# Nanobody mutations against a ChrR-like cupin protein

The target was a ChrR-like cupin domain-containing protein from Pseudomonadota: MMLARQEERAWTDSGITGVQICPTWNGNDGDGGYLARFQAGARFPTHSHHGWEQIFVIAGAIRFNDVEMRAGDVLQVQGSDAHEACALEETLLFVAHHGGIEMLE

The starting binder was a 119-residue nanobody: QVQLQESGGGLVQAGGSLRLSCAASGYTSSIVYMAWYRQAPGKEREFVAAILFDRMILYADSVKGRFTISRDNAKNTVYLQMNSLKPEDTAVYYCAAVSLRGGRTLQYWGQGTQVTVSS

Predicted starting complex, target first:
């Protein structure tokens, strides 16, 4: 059991302008979870998936391709699905994942 | 504690190649992020490349297509293959790692290795 308290988050640069990440857990075989915070207008470039990820919008609003998500929305991404993401406002996400991604840009 | 040791820096002609290594020791099983940064004289340290959770590889725009980050099967050593080197790649290259221990994130830095690209 691993507890990551909100007040103890440490944000790490992702190499993507306006996007920072805070890992929360790490498992075997590419399993893990992290928080991501996006400044308004920040864009995560197009990528595809070798496994799956589940994205929960904790706060804000963000667009995955043509799909707009708001706080409380959940997106499941499977297999080779490719997407970009662009924050419509300051946004906080949680991402659970299995397997890797491949950057297409 | 995690300790990071860079190697592979040196002097190379423009257009040439170098391969940097960063070996991690100590409490390495909790490392979730390993990255390369660089700092040229008189400039701020800048991001070069990273591997996160063994699933996500990220590059700065200035190095895409020329540099490749990779990690060995033991996941305790990260490499930076630098091809088509330019004089503007001259910098001290630092290895960085982030670990998760008991839900806490801890960041570590190596001492750096000099890369000099002559025209």
């Amino acid at each position: 059991m691993m507890l990551a308290r909100q007040e103890e988050r440490a944000w790490t640069d992702s190499g993507i302008t306006g996007v920072q990440i805070c890992p929360t857990w790490n498992g075997n075989d590419g399993d893990g979870g992290y928080l991501a915070r996006f400044q308004a207008g920040a864009r995560f470039p197009t990528h595809s998936h070798h496994g799956w990820e589940q994205i929960f919008v904790i706060a804000g609003a963000i667009r995955f391709n043509d799909v707009e998500m708001r706080a409380g929305d959940v997106l499941q991404v499977q297999g080779s699905d490719a997407h970009e993401a662009c924050a419509l406002e300051e946004t906080l996400l949680f991402v659970a994942h299995h397997g890797g991604i491949e950057m297409l840009e | 504690q995690v300790q990071l040791q860079e190697s592979g820096g040196g002097l190379v002609q423009a257009g040439g190649s170098l391969r940097l290594s960063c070996a991690a020791s100590g409490y390495t099983s909790s490392i979730v992020y390993m990255a390369w940064y660089r700092q040229a004289p008189g400039k701020e340290r800048e991001f070069v490349a990273a591997i996160l959770f063994d699933r996500m590889i990220l590059y700065a725009d200035s190095v895409k297509g020329r540099f490749t980050i990779s990690r060995d099967n033991a996941k305790n050593t990260v490499y930076l293959q630098m091809n088509s080197l330019k004089p503007e790649d001259t910098a001290v290259y630092y290895c960085a790692a982030v670990s998760l221990r008991g839900g806490r994130t801890l960041q570590y830095w190596g001492q750096g290795t000099q890369v000099t690209v002559s025209s």

Numbering is sequential along each chain and follows no antibody scheme. All structures and binding effects were predicted from computer-generated interfaces, and none was measured.

The site combined strands and loops. The binder's CDR1 loop met target Thr12, Asp13, Pro23 and Asn26, while CDR3 lay against Pro23 to Trp25. CDR2 covered a largely hydrophobic target surface including Ile21, Tyr34, Phe44 and Ile101, and also reached Glu53 and His97.

## Round 1: T105L

T105L, in CDR3, was predicted to diminish binding. The threonine had only grazed target Ala10 and Pro23. With leucine, the complex could not be modelled reliably, so no contacts explained the loss. The starting sequence remained the working design.

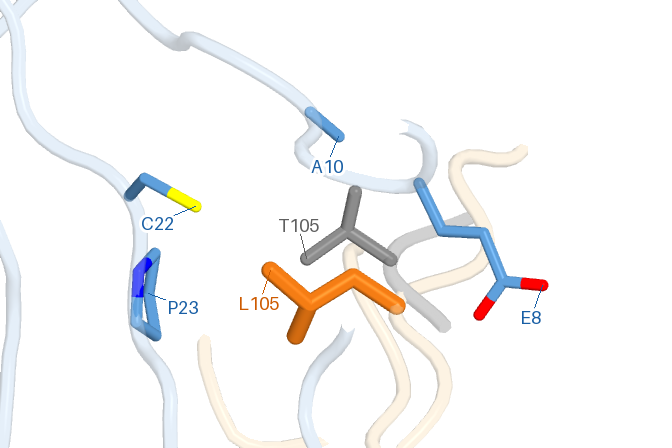
T105L beside target Ala10 and Pro23, with the old side chain gray, the new one orange and target residues blue. In every panel, a dashed line is a polar contact in that particular model; the text counts only contacts that most of the models share.

## Round 2: L52A

L52A, in CDR2, gave a predicted loss and was dropped. Leucine had rested against target Ile21. The alanine variant's placement was uncertain, but a methyl group was probably too short to preserve that hydrophobic contact.

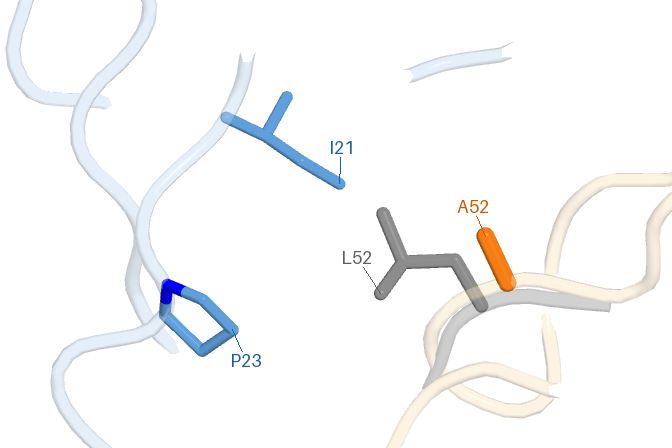
L52A with target Ile21 and Pro23.

## Round 3: Y33F

Predicted affinity fell with Y33F, in CDR1, so tyrosine stayed. It packed against target Thr12 and hydrogen-bonded to the Asp13 backbone. Phenylalanine keeps the ring but lacks the hydroxyl, which suggested that the hydrogen bond mattered, although the variant gave no dependable structure to inspect.

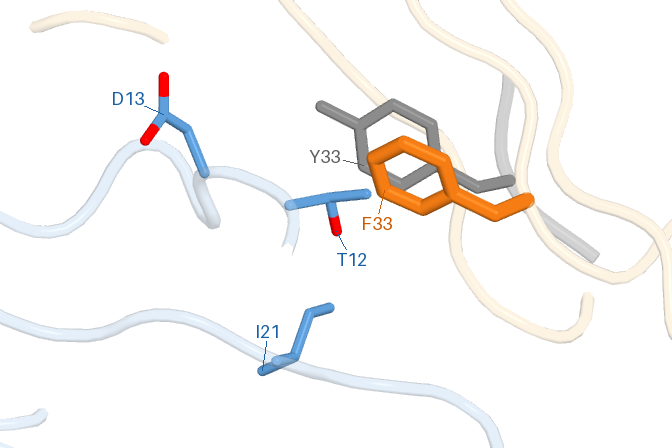
Y33F with target Thr12, Asp13 and Ile21.

## Round 4: F53L

F53L, in CDR2, was expected to reduce affinity and was set aside. The phenylalanine had touched target Pro23, Asn26, Tyr34 and His97. No clear binding arrangement emerged for leucine, which may have covered this ring-rich patch less well than a broad aromatic face.

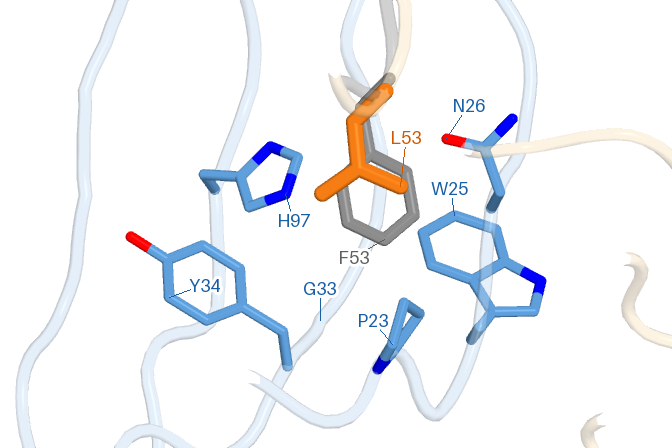
F53L among target Pro23, Asn26, Tyr34 and His97.

## Round 5: R55G

The CDR2 variant R55G was predicted to bind worse and was discarded. Arginine had formed a salt bridge with target Glu53, packed against His97 and Gly100, and hydrogen-bonded to the backbones of Gly99 and Ile101. The glycine variant could not be placed with confidence. Removing the side chain plausibly cost contacts and loosened the loop.

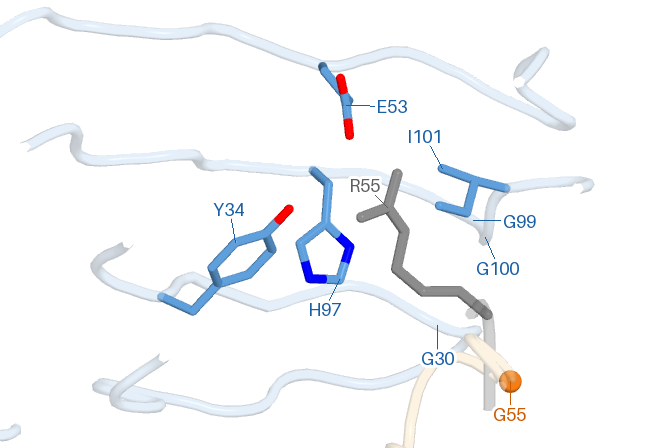
R55G with target Glu53, His97, Gly99, Gly100 and Ile101.

## Round 6: V98Y

V98Y, in CDR3, left predicted affinity about level and was not kept. Tyrosine lay against target Thr12, which valine had only brushed, but binder Arg55 lost contact with target Gly100. The extra packing apparently brought no net benefit.

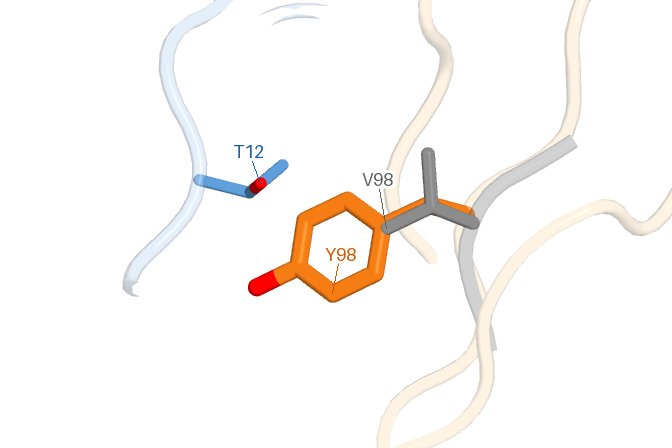
V98Y beside target Thr12.

## Round 7: L52I

L52I was predicted to boost binding and entered the working design. Isoleucine contacted target Ile21 as leucine had, while binder Phe53 and Arg55 lost contact with target Asn26 and Gly100, respectively. Its shape may have fitted better, but the contacts did not explain the gain.

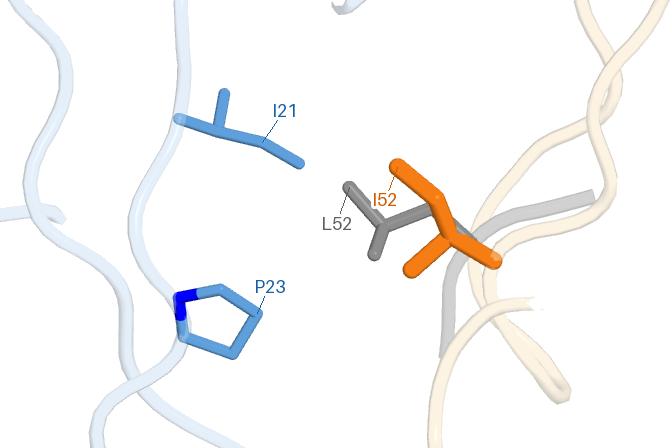
L52I with target Ile21 and Pro23.

## Round 8: T105P

Predicted affinity rose with T105P, which was carried forward alongside L52I. In the working design, threonine had touched target Ala10 and hydrogen-bonded to the Pro23 backbone. Proline gave up that bond and packed against Arg9 and Ala10.

Elsewhere, binder Tyr33, Phe47 and Phe53 gained packing with target Thr12, Ser14 and Pro23, respectively. Binder Asp54 left target Asp29, and binder Arg55 lost a hydrogen bond to target Tyr34. Because proline restricts the backbone, it may have held CDR3 in a favorable shape.

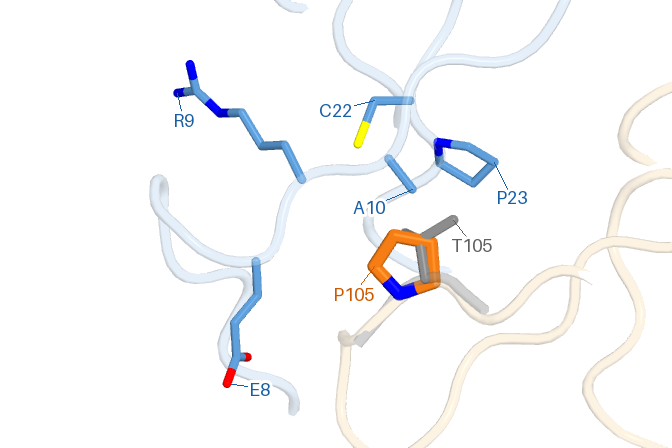
T105P with target Arg9, Ala10 and Pro23.

## Round 9: R104W

R104W, in CDR3, brought a large predicted loss and was rejected. Arginine had lain against target Glu8, whereas tryptophan also reached Ala4 and Arg5. Despite the added contacts, a bulky, mostly nonpolar ring probably suited this charged patch poorly.

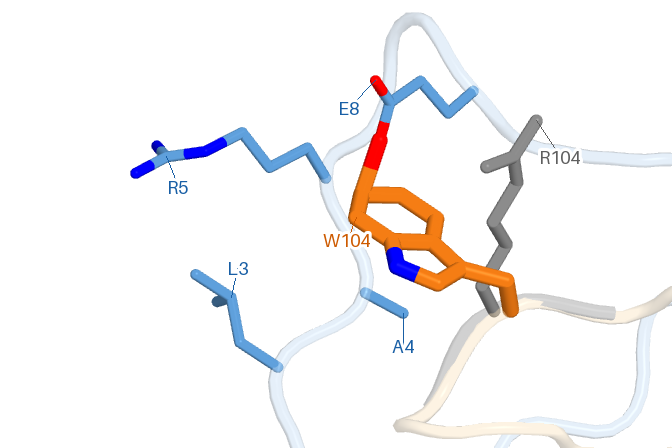
R104W with target Ala4, Arg5 and Glu8.

## Round 10: R55H

R55H made little difference to predicted binding, and arginine was retained. Histidine lost the salt bridge to target Glu53 and the Gly100 contact, but kept the His97 packing and the hydrogen bonds to His97 and the Gly99 and Ile101 backbones. Binder Phe53 lost packing with target Pro23, Asn26 and Tyr34, while binder Pro105 gained target Glu8. Read alongside R55G, this suggested that the shared contacts mattered more than the salt bridge.

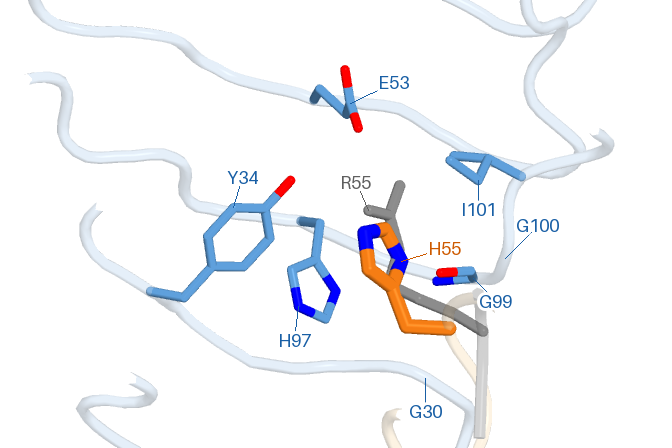
R55H with target Glu53, His97, Gly99 and Ile101.

## Round 11: I52F

The I52F variant was predicted to bind about as well as the working design, which kept isoleucine. Phenylalanine held the contact with target Ile21 and added Pro23. Binder Pro105 gained target Glu8, but binder Leu58 and Leu100 lost target Ile16 and Asn26, respectively. These shifts may have offset one another.

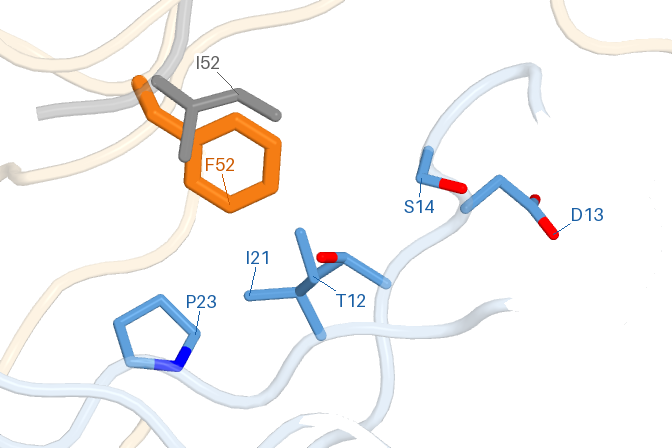
I52F with target Ser14, Ile21 and Pro23.

## Round 12: R104H

Predicted affinity held steady with R104H, which was not adopted. Histidine rested against target Glu8, as arginine had, and added a hydrogen bond to it. The contrast with tryptophan suggested that a ring was acceptable here if small and polar.

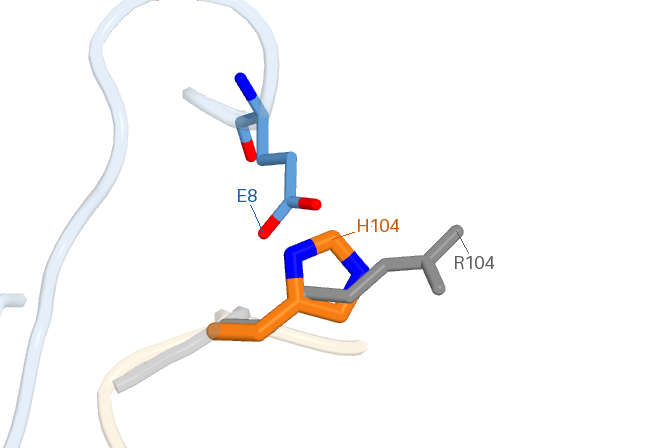
R104H beside target Glu8.

## Round 13: S29F

S29F, in CDR1, was predicted to be roughly neutral, so serine stayed. Serine had only skimmed target Asn26, and phenylalanine found no consistent partner. The position seemed too peripheral for added hydrophobic surface to help.

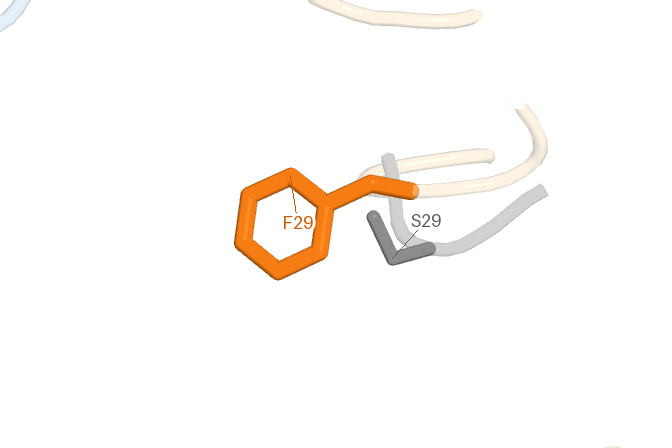
S29F, with no target residue near enough to be drawn.

## Round 14: G103F

G103F, in CDR3, was expected to reduce affinity sharply and was dropped. Glycine had lightly touched target Met2, Leu3, Ala4, Pro23 and Thr24. Phenylalanine packed against Met2, Leu3, Ala4, Thr24 and Trp25, so lost packing was an unlikely cause. The loop may have needed glycine's small size or the unusual backbone angles it permits.

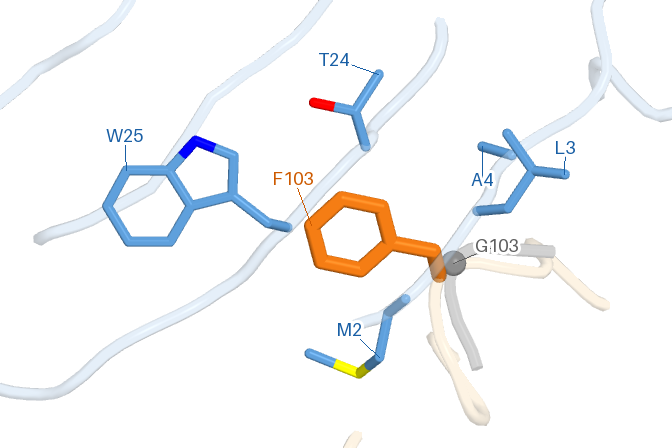
G103F among target Met2, Leu3, Ala4, Thr24 and Trp25.

## Round 15: Y33T

Predicted affinity fell steeply with Y33T, leaving the working design unchanged. Threonine made no lasting target contact, giving up both the Thr12 packing and the bond to the Asp13 backbone. Together with Y33F, this implied that the position needed both a hydroxyl and the reach of the ring.

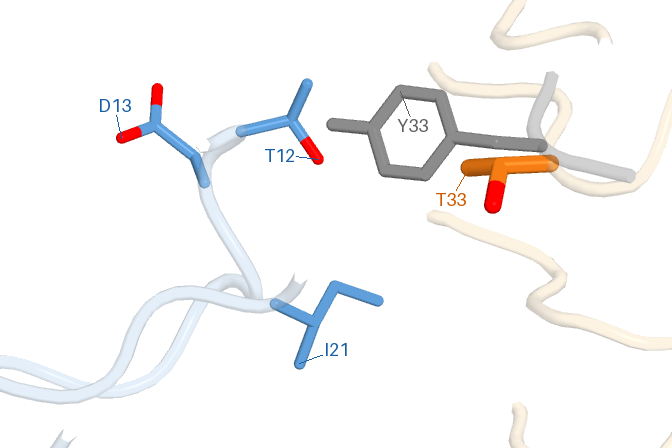
Y33T with target Thr12, Asp13 and Ile21.

## Round 16: L58T

L58T, in CDR2, produced a predicted gain and was kept. Leucine had touched target Ser14, Ile16 and Met103. Threonine instead packed against Ser14 and Gly15 and hydrogen-bonded to the Ser14 backbone. Target Ser14 also exchanged its contact with binder Phe47 for one with Ile52. A short polar side chain probably suited this target loop by giving its backbone a bonding partner.

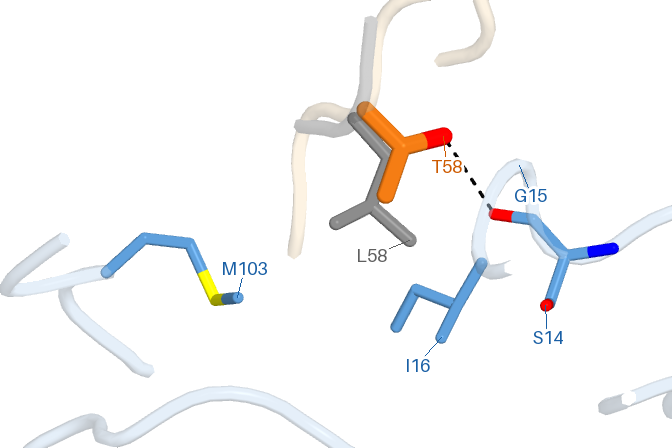
L58T with target Ser14, Gly15, Ile16 and Met103.

## The final design: L52I/L58T/T105P

The best variant carried L52I/L58T/T105P and was predicted to bind far better than the start, with a confidently modelled interface.

Its sequence was: QVQLQESGGGLVQAGGSLRLSCAASGYTSSIVYMAWYRQAPGKEREFVAAIIFDRMITYADSVKGRFTISRDNAKNTVYLQMNSLKPEDTAVYYCAAVSLRGGRPLQYWGQGTQVTVSS

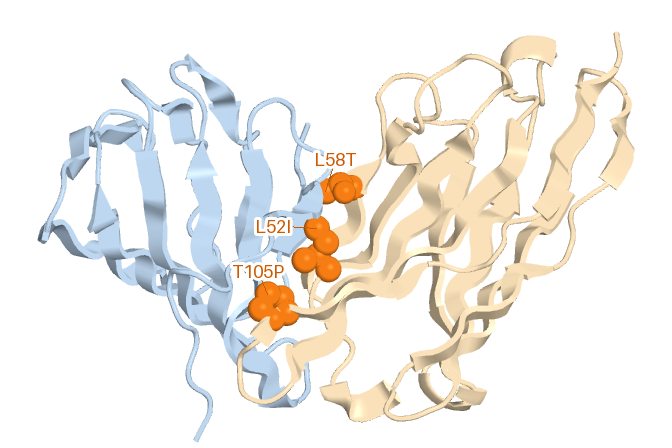
The final complex, with the target pale blue, the binder pale orange and the side chains of L52I/L58T/T105P as orange spheres.

## What this target wanted from a binder

The predictions favored an interface built on binder positions 33, 52, 53 and 55. Position 33 did best with tyrosine, which reached the target Asp13 backbone. Position 52 preferred isoleucine or phenylalanine against target Ile21, and position 53 an aromatic ring near target Tyr34 and His97. Position 55 accepted arginine or histidine, both able to hydrogen-bond around target His97 and Gly99.

Around that core, the predictions favored binder threonine at 58, glycine at 103, a polar partner for target Glu8 at 104 and proline at 105. They disfavored trimming the core through Y33F, Y33T, L52A, F53L or R55G, and adding hydrophobic bulk at positions 103 to 105. Larger side chains at 29 and 98 brought no predicted benefit.